# Recognizing the surface of a putative pre-16S rRNA nuclease

A binder for this site must cover exposed hydrocarbon while accommodating the charges and backbone groups scattered through it. Burying a nonpolar side chain is generally favorable, but a polar group that loses its water needs a new partner. The site belongs to a putative pre-16S rRNA nuclease from Chlamydiota, and the binder is a helical miniprotein of 65 residues.

Target sequence: MGRLLGIDYGEARIGLALSDPNGIIASPIKAIPAKKGLKETAQAIYAELSTLEPIEKIVIGLPLLLSGKESPSSTKVRELAKYLEEIANLPIVLWDERLTTAQVERTLKEANMSRKKRVRYIDAMAAGAILQNYLDAQSFSI

Starting binder sequence: MSRKEREKKFYLKIAKRFMKNMKKFLGFSDGQMKELRDLFIIYLRLLTRRESKHEKKILKYVLQQ

Structure prediction before any mutation:
Amino acid sequence: MGRLLGIDYGEARIGLALSDPNGIIASPIKAIPAKKGLKETAQAIYAELSTLEPIEKIVIGLPLLLSGKESPSSTKVRELAKYLEEIANLPIVLWDERLTTAQVERTLKEANMSRKKRVRYIDAMAAGAILQNYLDAQSFSI
Amino acid sequence: MSRKEREKKFYLKIAKRFMKNMKKFLGFSDGQMKELRDLFIIYLRLLTRRESKHEKKILKYVLQQ
Repeated sequence: MGRLLGIDYGEARIGLALSDPNGIIASPIKAIPAKKGLKETAQAIYAELSTLEPIEKIVIGLPLLLSGKESPSSTKVRELAKYLEEIANLPIVLWDERLTTAQVERTLKEANMSRKKRVRYIDAMAAGAILQNYLDAQSFSI
Repeated sequence: MSRKEREKKFYLKIAKRFMKNMKKFLGFSDGQMKELRDLFIIYLRLLTRRESKHEKKILKYVLQQ
């Protein structure tokens, strides 16, 4: 598996993560501001993608309800994925991540990290966890 | 190689990649190693989905490298 981009969508910020060239290890890289529209947000993500080493696939967290039903956020993620696929011409995977962002915030608060630092890192770390979970599910045993 | 050794090597690779990316994309320097370690601890907890005991064991190994 080649290099992958992981995305944690938020209405204010988009978390980004990147894998190694062999698609085994994911790591957070940064967060970028979301745009007012989903098409414009997809364009902003593509601009970031174009500054990176070649990406073979994009993984976006799909924040379904615990029941497995769509949420307002998961509906927006599906629309974002449609625009991003059109713009980037890359395979897009939607990956079930029901608790990741909330879990990141709880973990940061428990570590006594200040609100300023939590805001700086939470979205990128969520994206890293999403991508790593996907990679672990796809990999054969080593 | 034992299962435990494979797990330790895997998390060591994660630590190396994490440190590289934090420096490259978020502007961390070698002078910020304490902050980088704190952030890696948090990231490891997210990846392992475990309470602190197992996390501490992996962390101790990785930080000694």

All structures here are generated by a model, and the effects on binding are predicted from them rather than measured.

In the starting complex, the binder's first helix follows a loop and strand of the target from D20 to K30. Its second helix lies against target helices carrying T107, Y121, M125 and A129. Each mutant is compared with the parent sequence, meaning the best design so far, and its substitutions are kept only if predicted binding improves. Residues belong to the binder unless assigned to the target.

## The first helix and the target's loop and strand

The first mutant combines F25I and F28Y. In the parent sequence, F25 rests on target I29 and L52, while F28, in the loop after the first helix, touches target Y121. Once the pair is introduced, the predicted interaction weakens, and neither substitution is kept. The mutant cannot be placed reliably on the target. A shorter, branched isoleucine may fit less well than the ring, but its effect cannot be separated from that of the new hydroxyl at position 28.

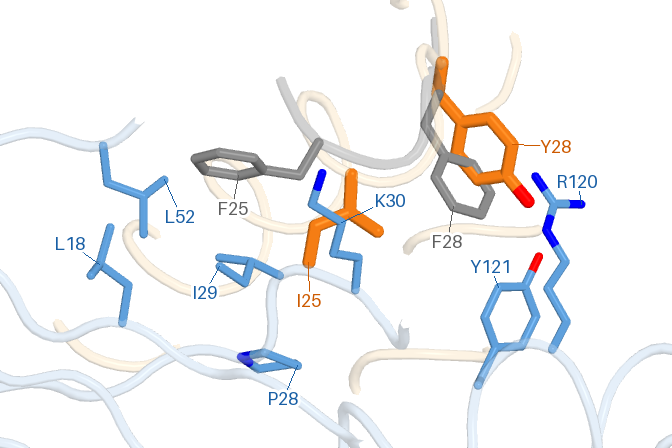
F25I and F28Y are laid onto the parent's pose, with old side chains in gray, new ones in orange and target residues, including I29, L52 and Y121, in blue. These views use one predicted model apiece and draw its polar contacts as dashes; the description keeps to bonds found in a majority of the models.

F10M puts a flexible thioether in place of a first-helix ring that lies against target I25. The mutant is predicted to be a worse binder than the parent sequence and is set aside. Its position on the target is uncertain, so contacts offer no explanation, although methionine generally loses more freedom than phenylalanine when held in place.

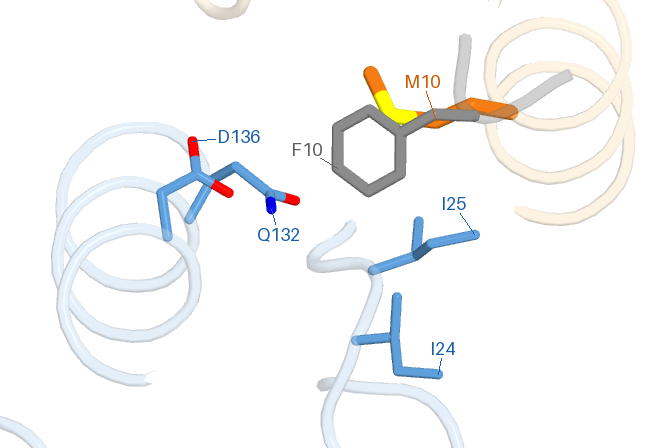
F10M is shown with target I24, I25, Q132 and D136.

R17Y and F25G alter the first helix together. R17 touches target D20 and I25 and lies near the like charge of target R3, while F25 covers target I29 and L52. The computed effect on binding is severely detrimental, and the parent sequence stands. No dependable bound structure emerges. Glycine removes the ring and tends to destabilize helices, but a bulky tyrosine at position 17 could also contribute.

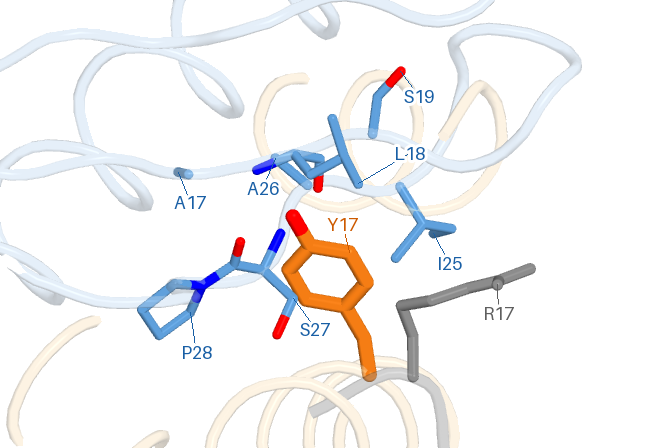
R17Y is laid onto the parent's pose near target L18, S19, I25 and S27.

The next mutant pairs R17V with E55A. It replaces the same arginine near target R3, along with a third-helix glutamate that has no lasting contact with the target. All told, it is predicted to bind far more strongly, and it becomes the parent sequence.

V17 has no consistent partner, and A55 only grazes target I25, but the binder shifts. R49 forms a salt bridge with target E110, F18 leaves target M125 and gains target I25 and S27, and N21 loses its hydrogen bond to target S27 and its contact with target I29. Relief of repulsion from target R3 is a plausible cause of the gain, though neither substitution is tested alone.

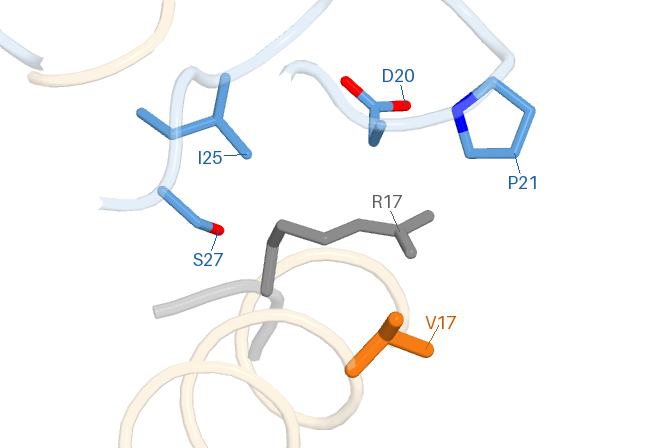
R17V is shown with target D20, P21, I25 and S27.

F25Y adds a hydroxyl to a ring that now contacts target L18, I29 and L52. The substitution makes predicted binding essentially no different and is not carried forward. Tyrosine meets the same residues, and neighboring L26 gains contact with target I29. The patch appears to accept either aromatic ring.

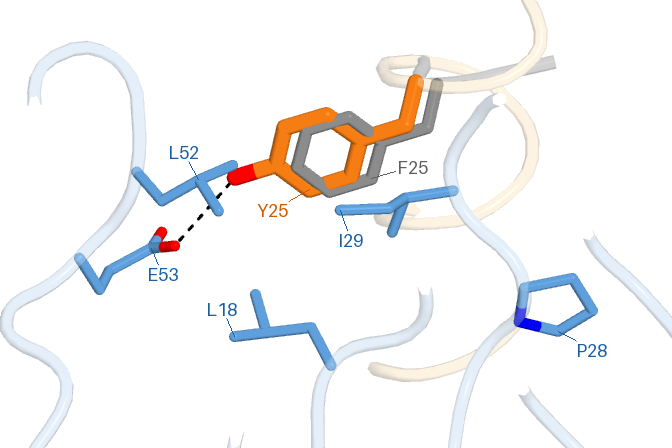
F25Y is shown with target L18, P28, I29, L52 and E53.

## The central surface and its borders

In the second helix, L47N exchanges a leucine lying against target A129 and Q132 for an amide of similar size. Once it is introduced, the modelled interaction weakens sharply, so leucine stays. The mutant has no well-defined placement. Asparagine probably pays for shedding water without replacing leucine's nonpolar contact, and it is also a poorer helix former.

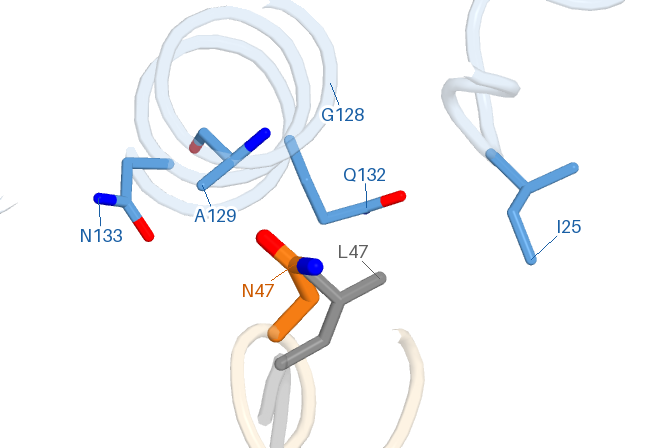
L47N is shown with target G128, A129, Q132 and N133.

N21D places a negative charge on the first helix, where asparagine now only brushes target S27. This mutant is predicted to be a better binder than the parent sequence and takes its place. D21 forms a salt bridge with target R3. Elsewhere, I14 gains target N22 and L26 gains target P28 and I29, while F18 loses target P28. Because aspartate and asparagine have nearly the same shape, charge complementarity is the likely source of the improvement.

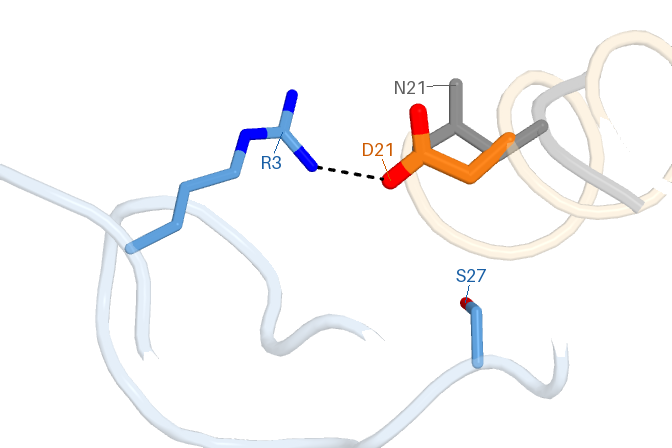
N21D is shown with target R3 and S27.

Y43F removes a hydroxyl from the second helix. Y43 nestles among target A26, P28, M125 and G128 and forms hydrogen bonds to the backbone of target A26 and G128. The predicted effect on binding is strongly detrimental, and tyrosine is retained.

Phenylalanine keeps the ring contacts and adds target A129, but cannot make the hydrogen bonds. E35 gains a hydrogen bond to target Y121, whereas F10 and I14 lose target I24, and I14 also loses target N22. In this parent sequence, the penalty may reflect the missing backbone bonds together with a loosening of the first helix.

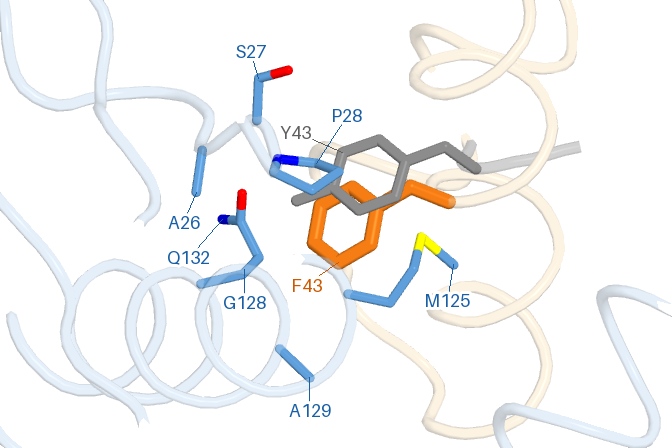
Y43F is shown with target A26, P28, M125, G128 and A129.

A55L enlarges the third-helix alanine that sits just within reach of target I25. All told, the mutant is expected to bind far more weakly, and alanine remains. Its bound geometry is unresolved. Leucine may crowd the target loop or disturb the binder's own helices, since a light contact need not imply spare room.

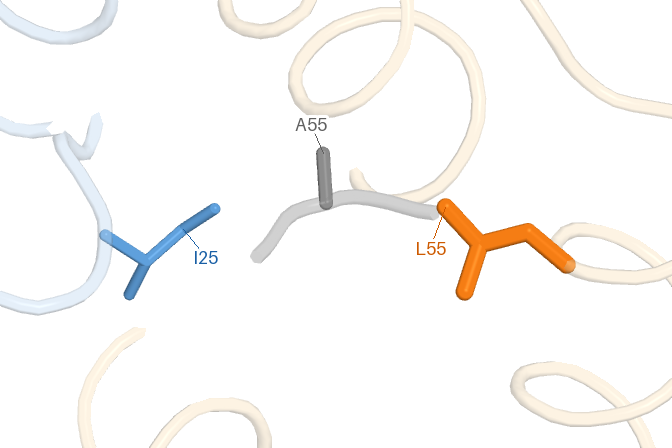
A55L is laid onto the parent's pose beside target I25.

Y43I substitutes a branched aliphatic side chain for the tyrosine that links the backbone of target A26 and G128 and touches target P28 and M125. It makes predicted binding much weaker and is dropped. The model finds no trustworthy arrangement for the complex. Isoleucine lacks the reach and flat face of the ring as well as the hydroxyl, so it probably fills this space poorly.

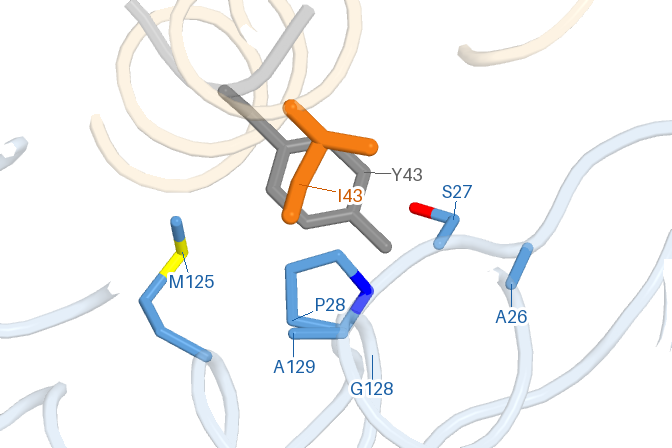
Y43I is shown with target A26, P28, M125 and G128.

D21L and L39P change both main helices. D21 pairs with target R3, and L39 lies on target Y121 and M125. With the two introduced, the computed interaction weakens greatly, and the parent sequence is unchanged. New contacts cannot be assigned with confidence. Leucine cannot form the salt bridge, and proline is likely to distort the second helix, so either or both could be responsible.

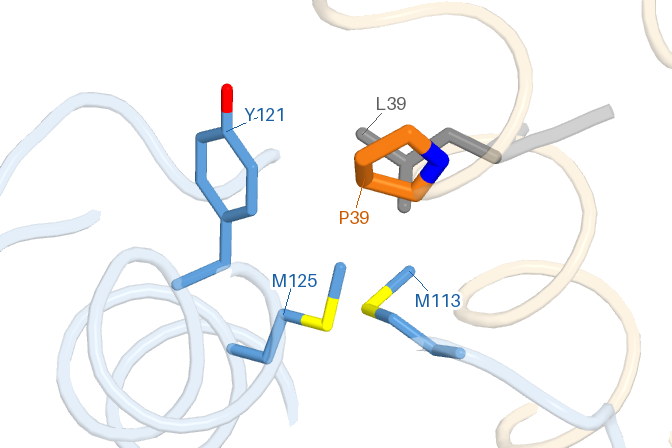
L39P is shown with target M113, Y121 and M125.

## The face opposite target D20, I25 and S27

F18R is combined with F28Y. F18 contacts target I25 and S27, and F28 leans on target Y121. The mutant is predicted to be a far worse binder than the parent sequence and is not kept.

In a shifted complex, R18 forms hydrogen bonds to target S27 and the backbone of target L18 and S19, but it also approaches the positive charge of target R3. Y28 has no stable contact, and I14 and L26 each lose part of their packing. Repulsion and the cost of burying a charge may outweigh the new hydrogen bonds, although F28Y could share responsibility.

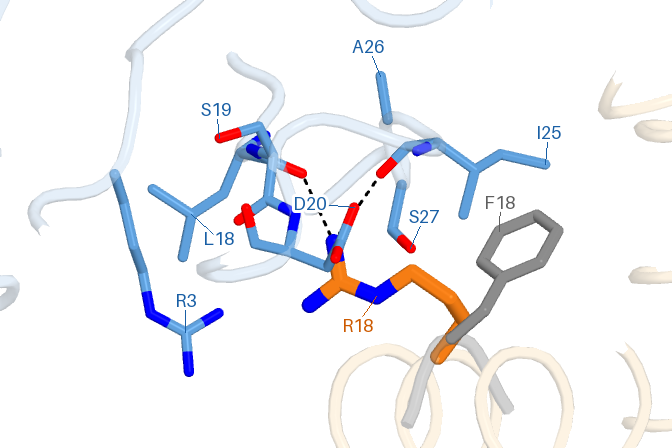
F18R is shown with target R3, L18, S19, D20, I25 and S27.

F18A with F25Y removes the ring beside target I25 and S27 and adds a hydroxyl to the ring on target L18, I29 and L52. Overall, this mutant is predicted to bind more strongly, and both substitutions enter the parent sequence.

A18 makes only glancing contact with the old partners of F18, while Y25 preserves those of F25. V17 now reaches target D20, and L26 loses target P28. Since F25Y alone is neutral in an earlier parent, F18A is the likelier contributor. A small, helix-favoring residue may let the first helix settle more comfortably, though the contacts do not establish this.

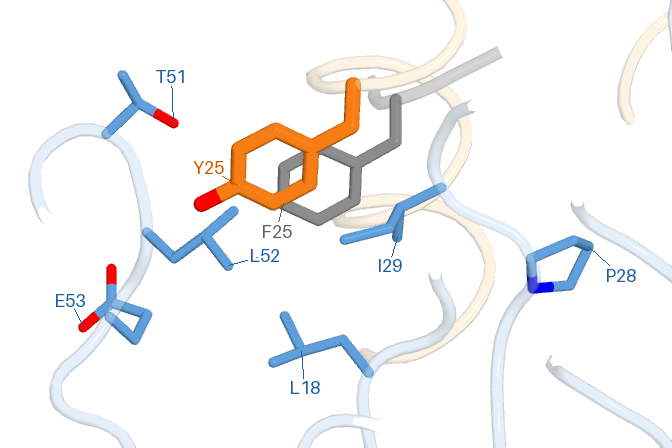
F25Y is shown with target L18, I29, T51 and L52.

V17I lengthens by one carbon the valine that touches target D20. It makes no appreciable difference to modelled binding, so valine stays. Isoleucine touches target P21 instead, apparently trading one modest contact for another.

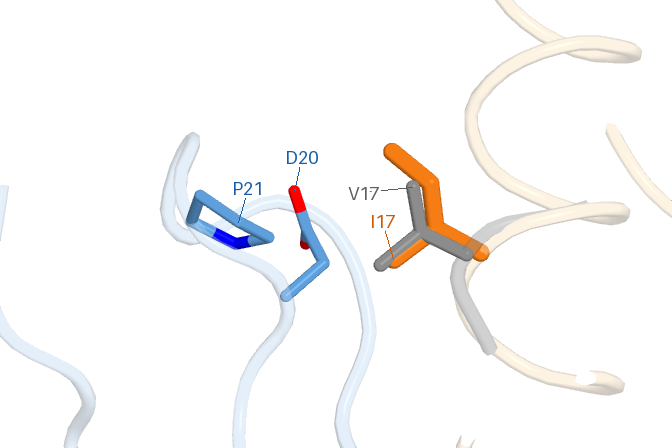
V17I is shown with target D20 and P21.

I14T puts a smaller, more polar residue where isoleucine spans target D20, N22, I24 and I25. Once it is introduced, the predicted interaction persists about unaltered, and the parent sequence keeps isoleucine. Threonine retains only target I24 and I25, which suggests that these nonpolar neighbors supply most of what the position gains from the loop.

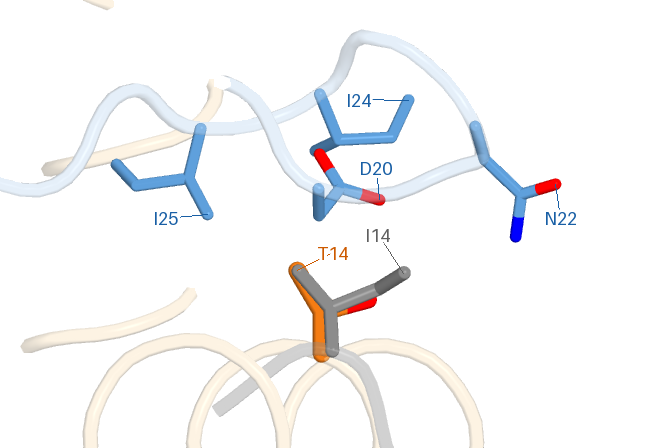
I14T is shown with target D20, N22, I24 and I25.

## The target's loop and the neighboring helix

V17Y and S52Y introduce two large rings. V17 touches target D20, while S52, in the loop before the third helix, forms a hydrogen bond to target D136. Their predicted effect on binding is highly detrimental, and neither is adopted.

Y17 forms a hydrogen bond to target D20 and touches target I25, but Y52 finds no lasting partner. I14 loses target D20 and N22, and R50 loses target A129. The lost serine bond, displacement of I14 by the ring at position 17, or both may account for the result.

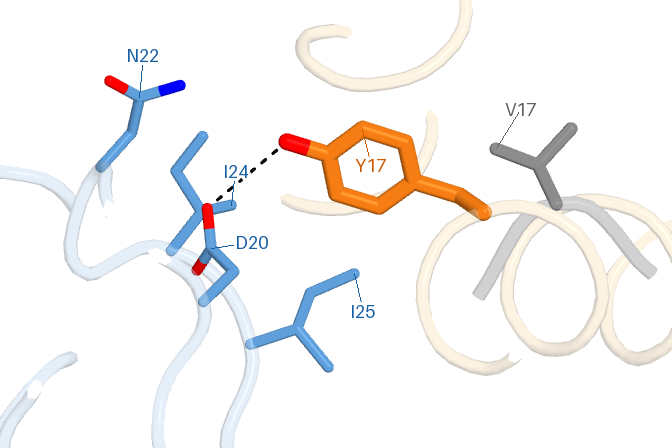
V17Y is shown with target D20, N22, I24 and I25, with the parent binder laid onto the mutant's pose.

F10H is paired with Y43F. F10 now rests on target I24, and Y43 still bonds to the backbone of target A26 and G128. All told, the mutant is predicted to bind about as well as the parent sequence, which is retained.

H10 makes no persistent contact, and F43 keeps the ring packing without the hydrogen bonds. Meanwhile, the backbone of A18 gains a hydrogen bond to target S27, R50 forms a salt bridge with target E97, V17 moves from target D20 to P21, and I14 loses target N22. The new polar contacts may offset the losses. The large penalty for Y43F alone thus seems to depend on context, but the influence of F10H cannot be separated from that of the changed parent.

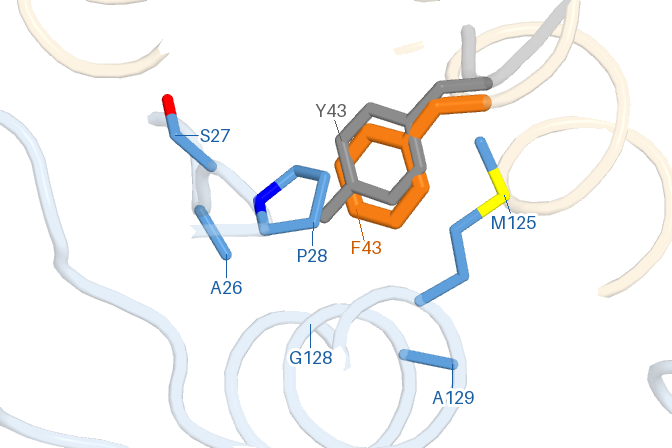
Y43F is shown with target A26, S27, P28, M125 and G128.

## The assembled interface

The best design of the series carries R17V, F18A, N21D, F25Y and E55A. It is predicted to bind far more strongly than the starting sequence, and its interface is modelled with confidence.

Final binder sequence: MSRKEREKKFYLKIAKVAMKDMKKYLGFSDGQMKELRDLFIIYLRLLTRRESKHAKKILKYVLQQ

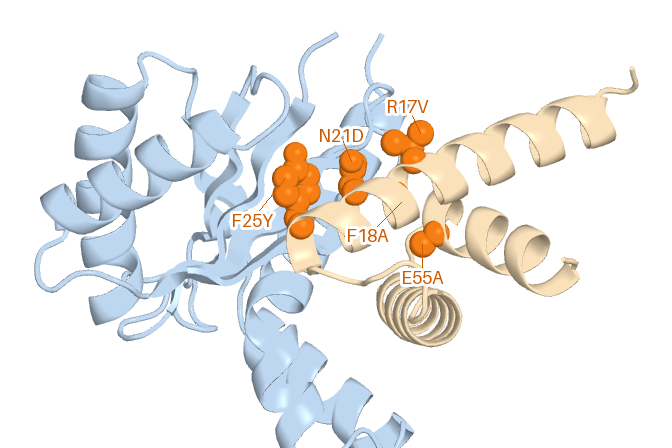
The whole final complex has the target in pale blue and the binder in pale orange, with side chains that differ from the start as orange spheres.

On the second helix, the predictions favor a nonpolar face built around an aromatic ring at position 43 and leucine at 47. Tyrosine is the safer ring because it also bonds to the backbone of target A26 and G128, although phenylalanine is tolerated in one setting. L39, I42 and L46 extend this face, and R49, R50 and S52 border it with polar links to target E110, Q103 and D136, respectively. None of these supporting positions is tested alone.

On the first helix, the predictions favor aspartate at 21 opposite target R3, phenylalanine or tyrosine at 25 over target L18, I29 and L52, and phenylalanine over methionine at 10. Compact residues suit the positions between: isoleucine or threonine at 14, valine or isoleucine at 17, and probably alanine at 18. On the third helix, alanine is preferred to leucine at 55.

The clearest things to avoid are a polar amide at 47, an aliphatic replacement such as isoleucine at 43, and nonpolar bulk at 55. With less certainty, because the evidence comes from paired substitutions, the predictions also disfavor positive charge near target R3, tyrosine at 17, 28 or 52, loss of the ring at 25, and glycine or proline within the contacting helices.